The target is a SUF system NifU family Fe-S cluster assembly protein from Nitrososphaerota, possibly just one domain of it. The site spans helices, strands and loops, and mixes many acidic side chains with patches of nonpolar surface. The binder is a helical minibinder of 93 residues that meets the site with its first two helices.

Target sequence: MSEDIYKEIILDHYRNPKNKGRLSDAEISAQDNNPVCGDQLSIDIKLEDDVVSDIKFDGEGCAISQSSASILTEMLMGKTVDELSKFTKDELLEELGTPSLGPARIKCALLSLKVLKIGTYQYLGAKLPSDSDSDSDSDSDSDSDSDN

Starting binder sequence: SRLLARMKIRHLVSDFFRIMREFKIPKADRKEFIKEARGVLKAVMKDLKEAERLAKRLEKRLKRIAKRKGNSEFDKEMKEFIKKLREKLKEAQ

Here is the predicted structure of the unmutated complex.
Amino acid sequence: MSEDIYKEIILDHYRNPKNKGRLSDAEISAQDNNPVCGDQLSIDIKLEDDVVSDIKFDGEGCAISQSSASILTEMLMGKTVDELSKFTKDELLEELGTPSLGPARIKCALLSLKVLKIGTYQYLGAKLPSDSDSDSDSDSDSDSDSDN
Amino acid sequence: SRLLARMKIRHLVSDFFRIMREFKIPKADRKEFIKEARGVLKAVMKDLKEAERLAKRLEKRLKRIAKRKGNSEFDKEMKEFIKKLREKLKEAQ
């Protein structure tokens, strides 16, 4: 019963994807592929003050990977980048009706989240001072000068 | 079913969030909209009377936002969203 409803949800998102396409000039843009399924996926996200103001996905793949991306992009509207970085696979898999997905199908379902995480962490890393190591102060300094 | 209704409501919410951005509704109002809309979505799965109560609260917020915006095209979009939200909540029953 509930399994059939989740199939209907997946087919609706596959046949009528929400947010399919690309965004030009997005603050977050990432892509990846899954060689097990042969799927390819990109996600583009526009941000206003680190809040998702628009999001799109594109690619080719099986119904599970495409519908997962369509569902995920709807879930992420209006979230902060910090919330994107903390978004869990369990949150996404619950929406897909996970109790019967086998390992290969779970990997297809999680491609969208993988792409999201790649893009989110690249964005967060680009906002940090570039490697604190670049200022290698072997810290030592040792000295504190307490000249005393 | 409740799952199908929640899916359709999530579609409406996602579309309307984009509409609010296109009409330049203030960021704070858009953030409150999405927070309250998520509350409706969660309630659809658990308690439809609570979902209806939260939806009426959301409708009142949207009417205040639309009054401040003062734009007849946004009013039309808001009224259509409210109408469709009510329809999808009835389908969940």
């Amino acid at each position: 019963m509930s399994e059939d409803i989740y199939k209907e949800i997946i087919l609706d998102h596959y046949r009528n994807p929400k947010n399919k396409g690309r965004l030009s000039d997005a603050e977050i843009s990432a892509q990846d592929n899954n060689p097990v399924c042969g799927d390819q996926l990109s996600i583009d996200i526009k941000l206003e003050d680190d809040v998702v103001s628009d999001i799109k996905f594109d690619g080719e793949g099986c119904a599970i990977s495409q519908s997962s991306a369509s569902i995920l992009t709807e879930m992420l509207m209006g979230k902060t980048v910090d919330e994107l970085s903390k978004f869990t696979k369990d949150e996404l898999l619950e929406e897909l009706g996970t109790p019967s997905l086998g390992p290969a199908r779970i990997k297809c379902a999680l491609l969208s989240l993988k792409v999201l995480k790649i893009g989110t962490y690249q964005y967060l890393g680009a906002k940090l001072p570039s490697d604190s190591d670049s200022d290698s102060d072997s810290d030592s300094d040792s000295d504190s000068d307490s000249d005393n | 079913s409740r799952l199908l209704a929640r899916m359709k409501i999530r579609h409406l919410v996602s579309d309307f969030f984009r509409i609010m951005r296109e009409f330049k509704i203030p960021k704070a109002d858009r953030k409150e909209f999405i927070k309250e809309a998520r509350g409706v979505l969660k309630a659809v799965m658990k308690d439809l009377k609570e979902a209806e109560r939260l939806a009426k609260r959301l409708e009142k917020r949207l009417k205040r936002i639309a009054k401040r915006k003062g734009n007849s095209e946004f009013d039309k979009e808001m009224k259509e969203f409210i109408k469709k939200l009510r329809e999808k909540l009835k389908e969940a029953q």

All structures here are computed, and every statement about binding comes from a prediction rather than a measurement. Each design mutates the running best, initially the starting binder, and is compared with it.

## Design 1: F17A

F17A, in the binder's first helix, lowers predicted affinity. The phenylalanine ring rests against target Ser53, Met77 and Gly78, whereas alanine makes no lasting contact. Binder Arg38 also rearranges, giving up hydrogen bonds to the backbone of target Met75 and Met77 for one to Gly78 and a salt bridge with Glu83. The likely cost is the loss of a broad, flat surface against the target. The mutation is dropped.

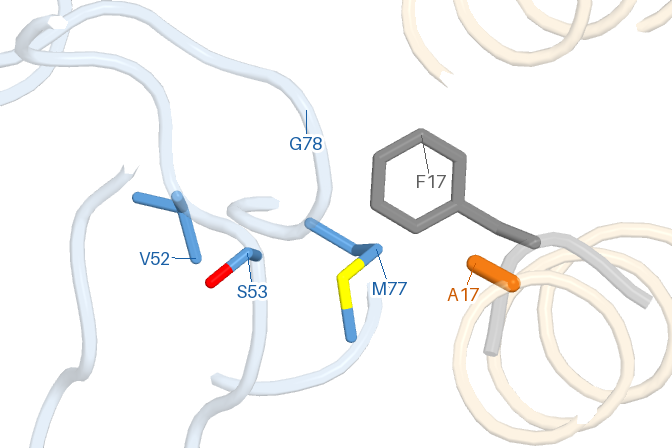
F17A beside target Ser53, Met77 and Gly78, with the old side chain in gray, the new one in orange and target residues in blue. Each close-up shows one of several predicted models, with close polar atoms joined by dashes; only those that persist from model to model count as bonds in the text.

## Design 2: L4K and K27E

With L4K in the first helix and K27E in the second, the design ranks lower. Binder Leu4 lies against target Ile5 and Glu8, and lysine trades that packing for a salt bridge with Glu8. At binder position 27, a salt bridge to target Asp49 and contact with Glu48 give way to a negative charge close to Asp49. Repulsion is a plausible cause, but the lost leucine packing may matter too. Neither mutation is kept.

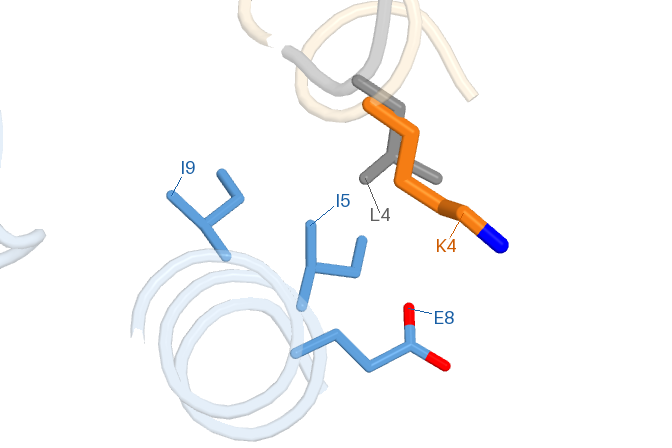
L4K near target Ile5, Glu8 and Ile9.

## Design 3: R18Y

Predicted binding is weaker with R18Y. Binder Arg18, in the first helix, hydrogen-bonds to target Asn19 and forms a salt bridge with Asp54, though it sits near the positive Lys56. Tyrosine hydrogen-bonds to Asn19, Asp54 and the Ile55 backbone, and leans on Met77. These contacts look attractive, yet a neutral side chain cannot form the salt bridge, which suggests that charge pairing with Asp54 is worth more. Arginine stays.

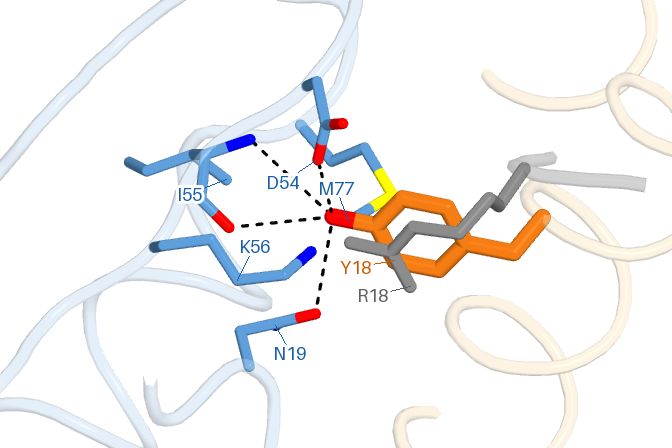
R18Y among target Asn19, Asp54, Ile55, Lys56 and Met77.

## Design 4: H11K and R38T

Combining H11K and R38T makes predicted affinity fall sharply. In the running best, His11 of the first helix hydrogen-bonds to target Asp12 and Glu74 and touches His13 and Lys18. Arg38 of the second helix hydrogen-bonds to the backbone of target Met75 and Met77. The variant cannot be placed reliably on the target, so there are no new contacts to interpret. Two separate anchoring points change at once, and we cannot tell which matters more. Both mutations are discarded.

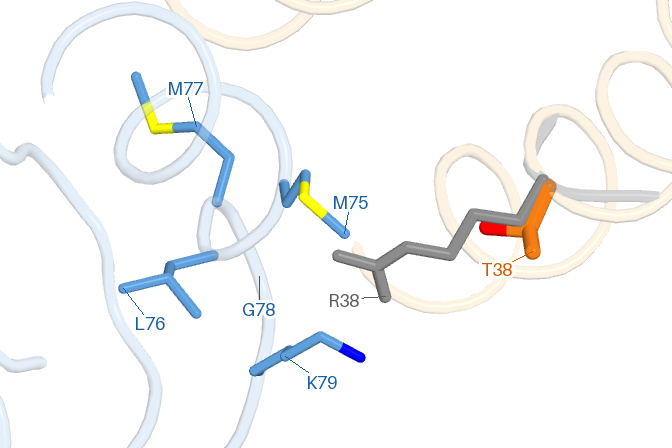
R38T near target Met75, Met77, Gly78 and Lys79, with the variant laid onto the earlier design's pose.

## Design 5: S1Q and E77Y

The pair S1Q and E77Y ranks lower than the running best. Binder residue 1, at the start of the chain, only grazes target Ile5 as either serine or glutamine. Binder residue 77, in the fourth helix, has no consistent target contact before or after. Elsewhere, binder Ser14 loses touch with target Glu74, and binder Arg38 loses its hydrogen bond to the Met75 backbone. Contacts at the mutated positions do not explain the result, and neither change is retained.

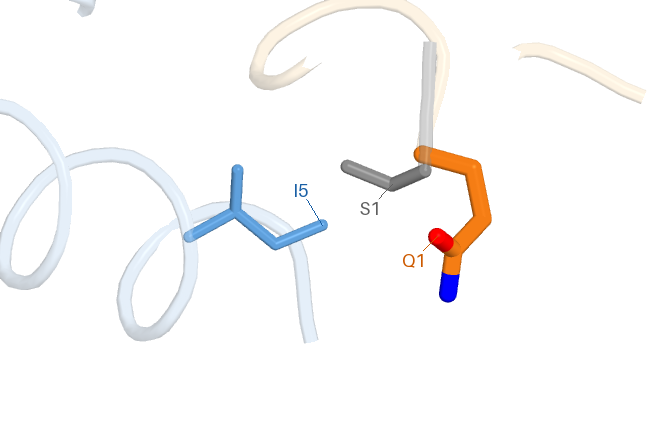
S1Q next to target Ile5.

## Design 6: H11R

Predicted affinity rises with H11R. Histidine at this first-helix position hydrogen-bonds to target Asp12 and Glu74. Arginine forms salt bridges with both, stays against His13 and adds a hydrogen bond to the Asn16 backbone.

Histidine is mostly neutral at physiological pH, while arginine carries a positive charge on a long side chain with several hydrogen-bond donors. That probably suits a spot flanked by carboxylates. Nearby, binder Leu4 gains contact with target Ile9, and binder Met7 loses contact with Asp12. This design becomes the running best.

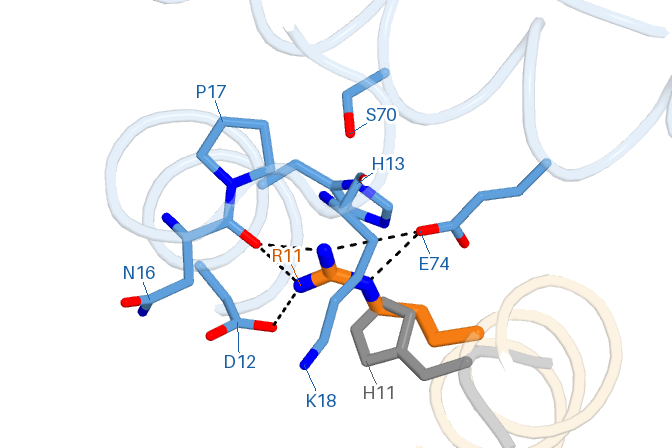
H11R among target Asp12, His13, Asn16, Lys18 and Glu74.

## Design 7: S14V

S14V decreases predicted affinity. Binder Ser14, in the first helix, sits against target Glu74. Valine keeps that contact and also reaches Met77, but binder Phe17, one helical turn away, loses contact with target Gly78. The branched side chain may disturb how the ring settles, so that a local gain costs its neighbour. Serine remains.

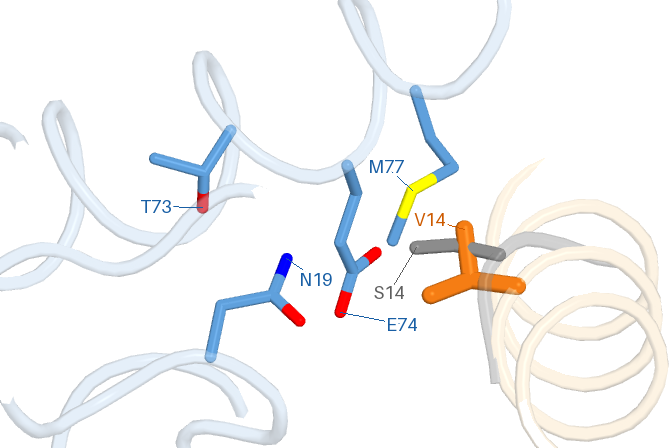
S14V near target Asn19, Thr73, Glu74 and Met77.

## Design 8: K27T

The design carrying K27T ranks lower. Binder Lys27 forms a salt bridge with target Asp49 and lies along Glu48, while the shorter, neutral threonine offers only a hydrogen bond to Glu48. Among other shifts, binder Leu4 parts from target Ile9 and binder Phe17 from Gly78. Together with the K27E pair, this suggests that the acidic patch favors a positive charge at position 27. Lysine is retained.

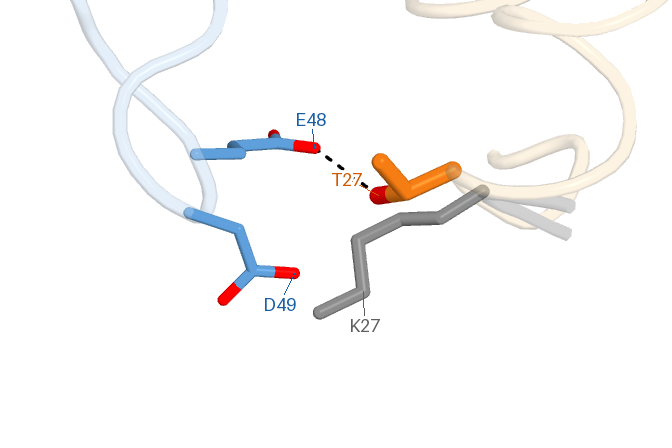
K27T beside target Glu48 and Asp49.

## Design 9: F17L and K31R

Predicted binding is much weaker when F17L is paired with K31R. Leucine at binder position 17 holds on to target Met77 but loses Ser53 and Gly78. In the second helix, Lys31 has no stable partner, whereas arginine forms a salt bridge with target Asp49 and a hydrogen bond to the Glu48 backbone. Binder Leu4 also loses target Ile5 and Ile9. The missing ring is the natural suspect, though this design alone cannot separate the mutations. Both are set aside.

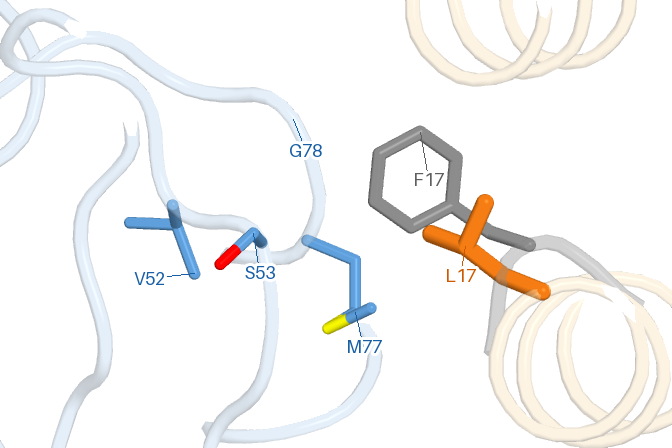
F17L beside target Val52, Ser53, Met77 and Gly78.

## Design 10: S14V and K31R

S14V together with K31R leaves predicted affinity about the same. Binder Val14 again touches target Glu74 and Met77, and binder Phe17 again loses Gly78. Binder Arg31 makes its salt bridge with target Asp49, hydrogen-bonds to the Glu48 backbone and lies against Asp49 and Val51. Since S14V alone ranks lower, K31R appears to offset its cost, probably by engaging a surface that lysine leaves unused. The running best is unchanged.

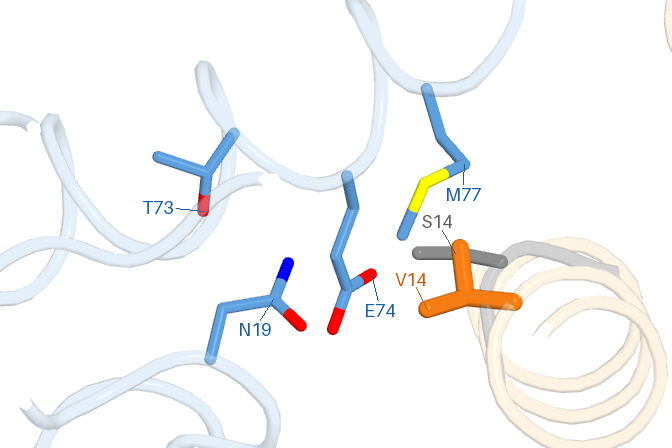
S14V with target Asn19, Thr73, Glu74 and Met77 around it.

## Design 11: F17L

On its own, F17L produces a large fall in predicted affinity. Leucine again keeps only target Met77 from the phenylalanine's contacts, and binder Leu4 again loses target Ile5 and Ile9. Binder Ile34 picks up Gly78, evidently without compensating. This mutation is therefore enough to account for the outcome of design 9. Being hydrophobic seems insufficient here, and the flat shape of the ring probably matters. Phe17 stays.

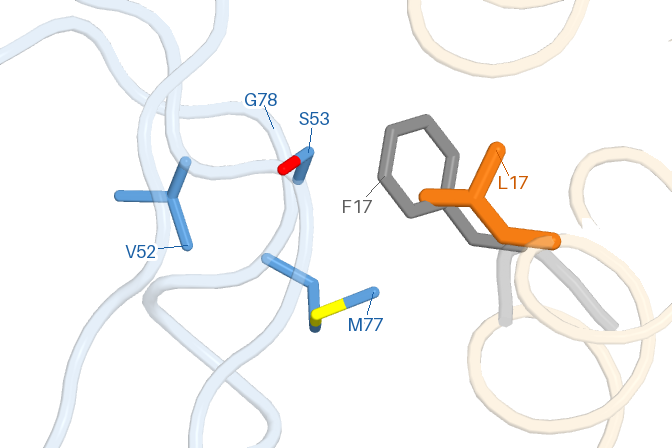
F17L near target Ser53, Met77 and Gly78.

## Design 12: M7H and K31Y

With M7H and K31Y, predicted affinity increases. Binder Met7, in the first helix, touches target Ile9 and Glu95. Histidine keeps Ile9, leaves Glu95, fits against Asp12 and His13, and hydrogen-bonds to Asp12. In the second helix, Tyr31 replaces the unengaged lysine, hydrogen-bonding to both the side chain and backbone of target Glu48 and resting on Val51.

Each new ring combines packing surface with a polar group, which plausibly suits places where acidic and nonpolar residues adjoin. Binder Arg11 also gains a hydrogen bond to the Asp12 backbone, while binder Leu4 loses target Ile5 and Ile9. Neither mutation is tested alone, so the gain belongs to the pair. Both enter the running best.

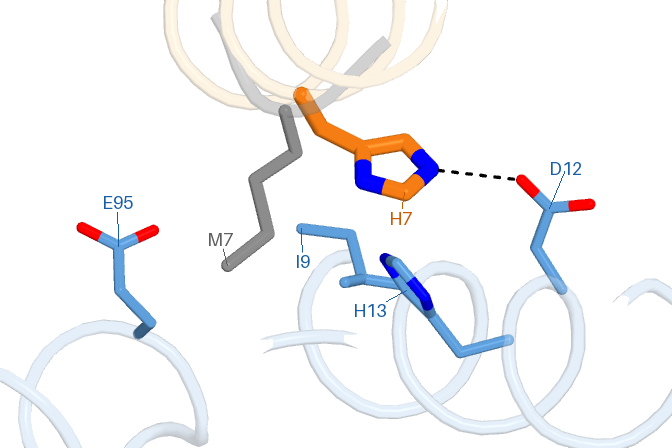
M7H among target Ile9, Asp12, His13 and Glu95.

## Design 13: R6M

R6M weakens predicted binding. Binder Arg6, in the first helix, forms a salt bridge with target Glu95, which methionine merely brushes. Binder His7 also loses its packing against target Asp12. Methionine is long and flexible but uncharged, so the lost ion pair is the simplest explanation. Arginine is kept.

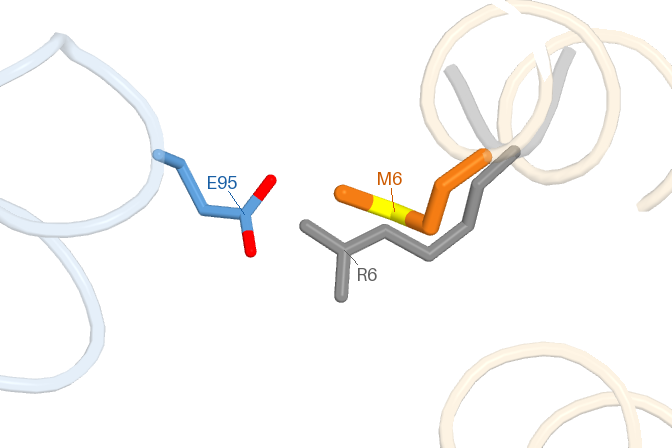
R6M next to target Glu95.

## Design 14: R11E

Predicted affinity falls with R11E. The salt bridges from binder Arg11 to target Asp12 and Glu74 disappear, along with its backbone hydrogen bonds. Glutamate finds a salt bridge with target Lys18 but brings a negative charge close to Asp12, and binder His7 loses its hold on that aspartate. A new salt bridge from binder Lys8 to Asp12 does not rescue the design. The acidic neighbours seem to set the charge preference here, and Arg11 remains.

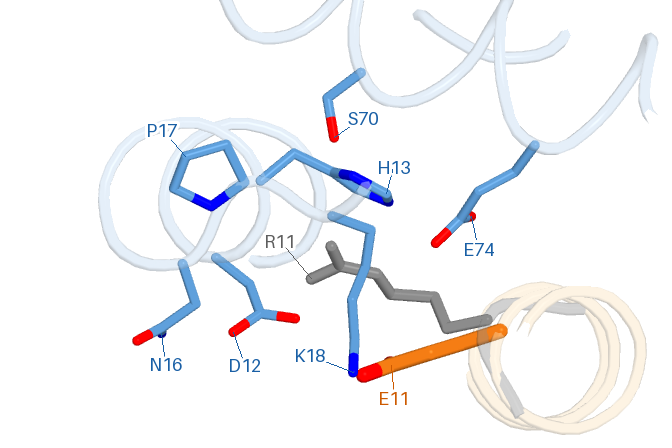
R11E among target Asp12, His13, Asn16, Lys18 and Glu74.

## Design 15: F17T

The F17T design ranks lower. Threonine makes only glancing contact with target Met77 and none with Ser53 or Gly78. Binder Arg21 also loses contact with target Ser53, and binder Tyr31 loses its hydrogen bond to the Glu48 backbone. Like alanine and leucine, threonine fails to cover the ring's patch, although the contacts do not explain why leucine shows the largest drop. The mutation is not adopted.

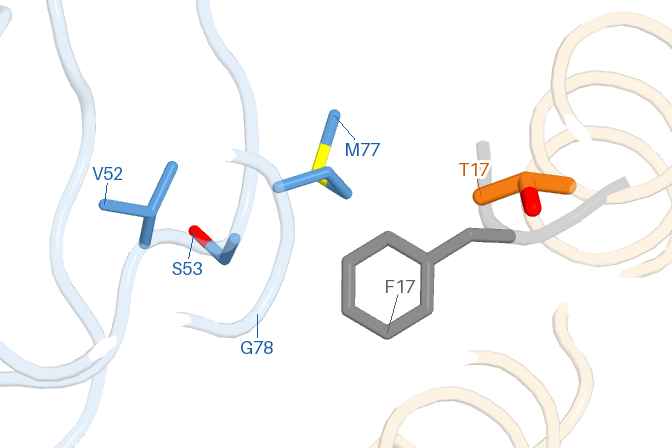
F17T beside target Val52, Ser53, Met77 and Gly78.

## What the target wants from a binder

The best design overall is design 12, which carries M7H, H11R and K31Y and ranks far higher than the starting binder, with a confidently predicted interface.

Final binder sequence: SRLLARHKIRRLVSDFFRIMREFKIPKADRYEFIKEARGVLKAVMKDLKEAERLAKRLEKRLKRIAKRKGNSEFDKEMKEFIKKLREKLKEAQ

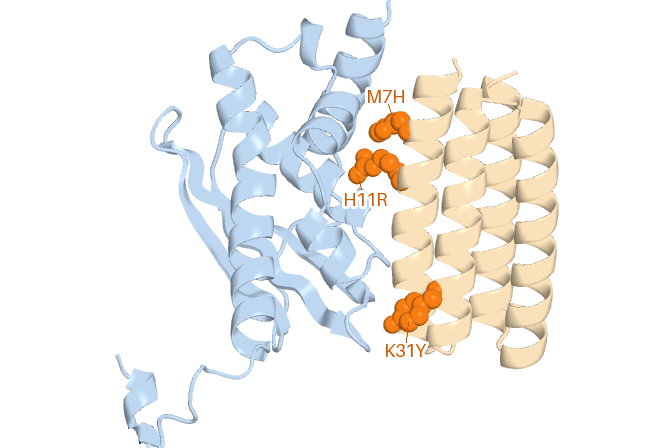
The whole final complex, with the target in pale blue, the binder in pale orange and side chains that differ from the start as orange spheres.

The predictions favor positive side chains facing the target's acidic residues: binder Arg11 at Asp12 and Glu74, Arg6 at Glu95, Arg18 at Asp54 and Lys27 at Asp49. Binder Arg10, Arg21 and Arg30 also form salt bridges, but their importance is untested. Binder Arg38 hydrogen-bonds to the target backbone and is changed only as part of a pair.

They also favor phenylalanine at binder position 17, spread across target Ser53, Met77 and Gly78, with a small serine nearby at position 14. Rings that can both pack and hydrogen-bond are favored as a pair, with binder His7 at target Ile9, Asp12 and His13, and binder Tyr31 at target Glu48 and Val51.

The changes to avoid, on these predictions, are replacing Phe17 with a smaller nonaromatic residue, neutralizing the binder's tested salt bridges, and placing a negative charge beside target Asp12 or, less certainly, Asp49. A new contact is favored only if it outweighs what the mutation gives up.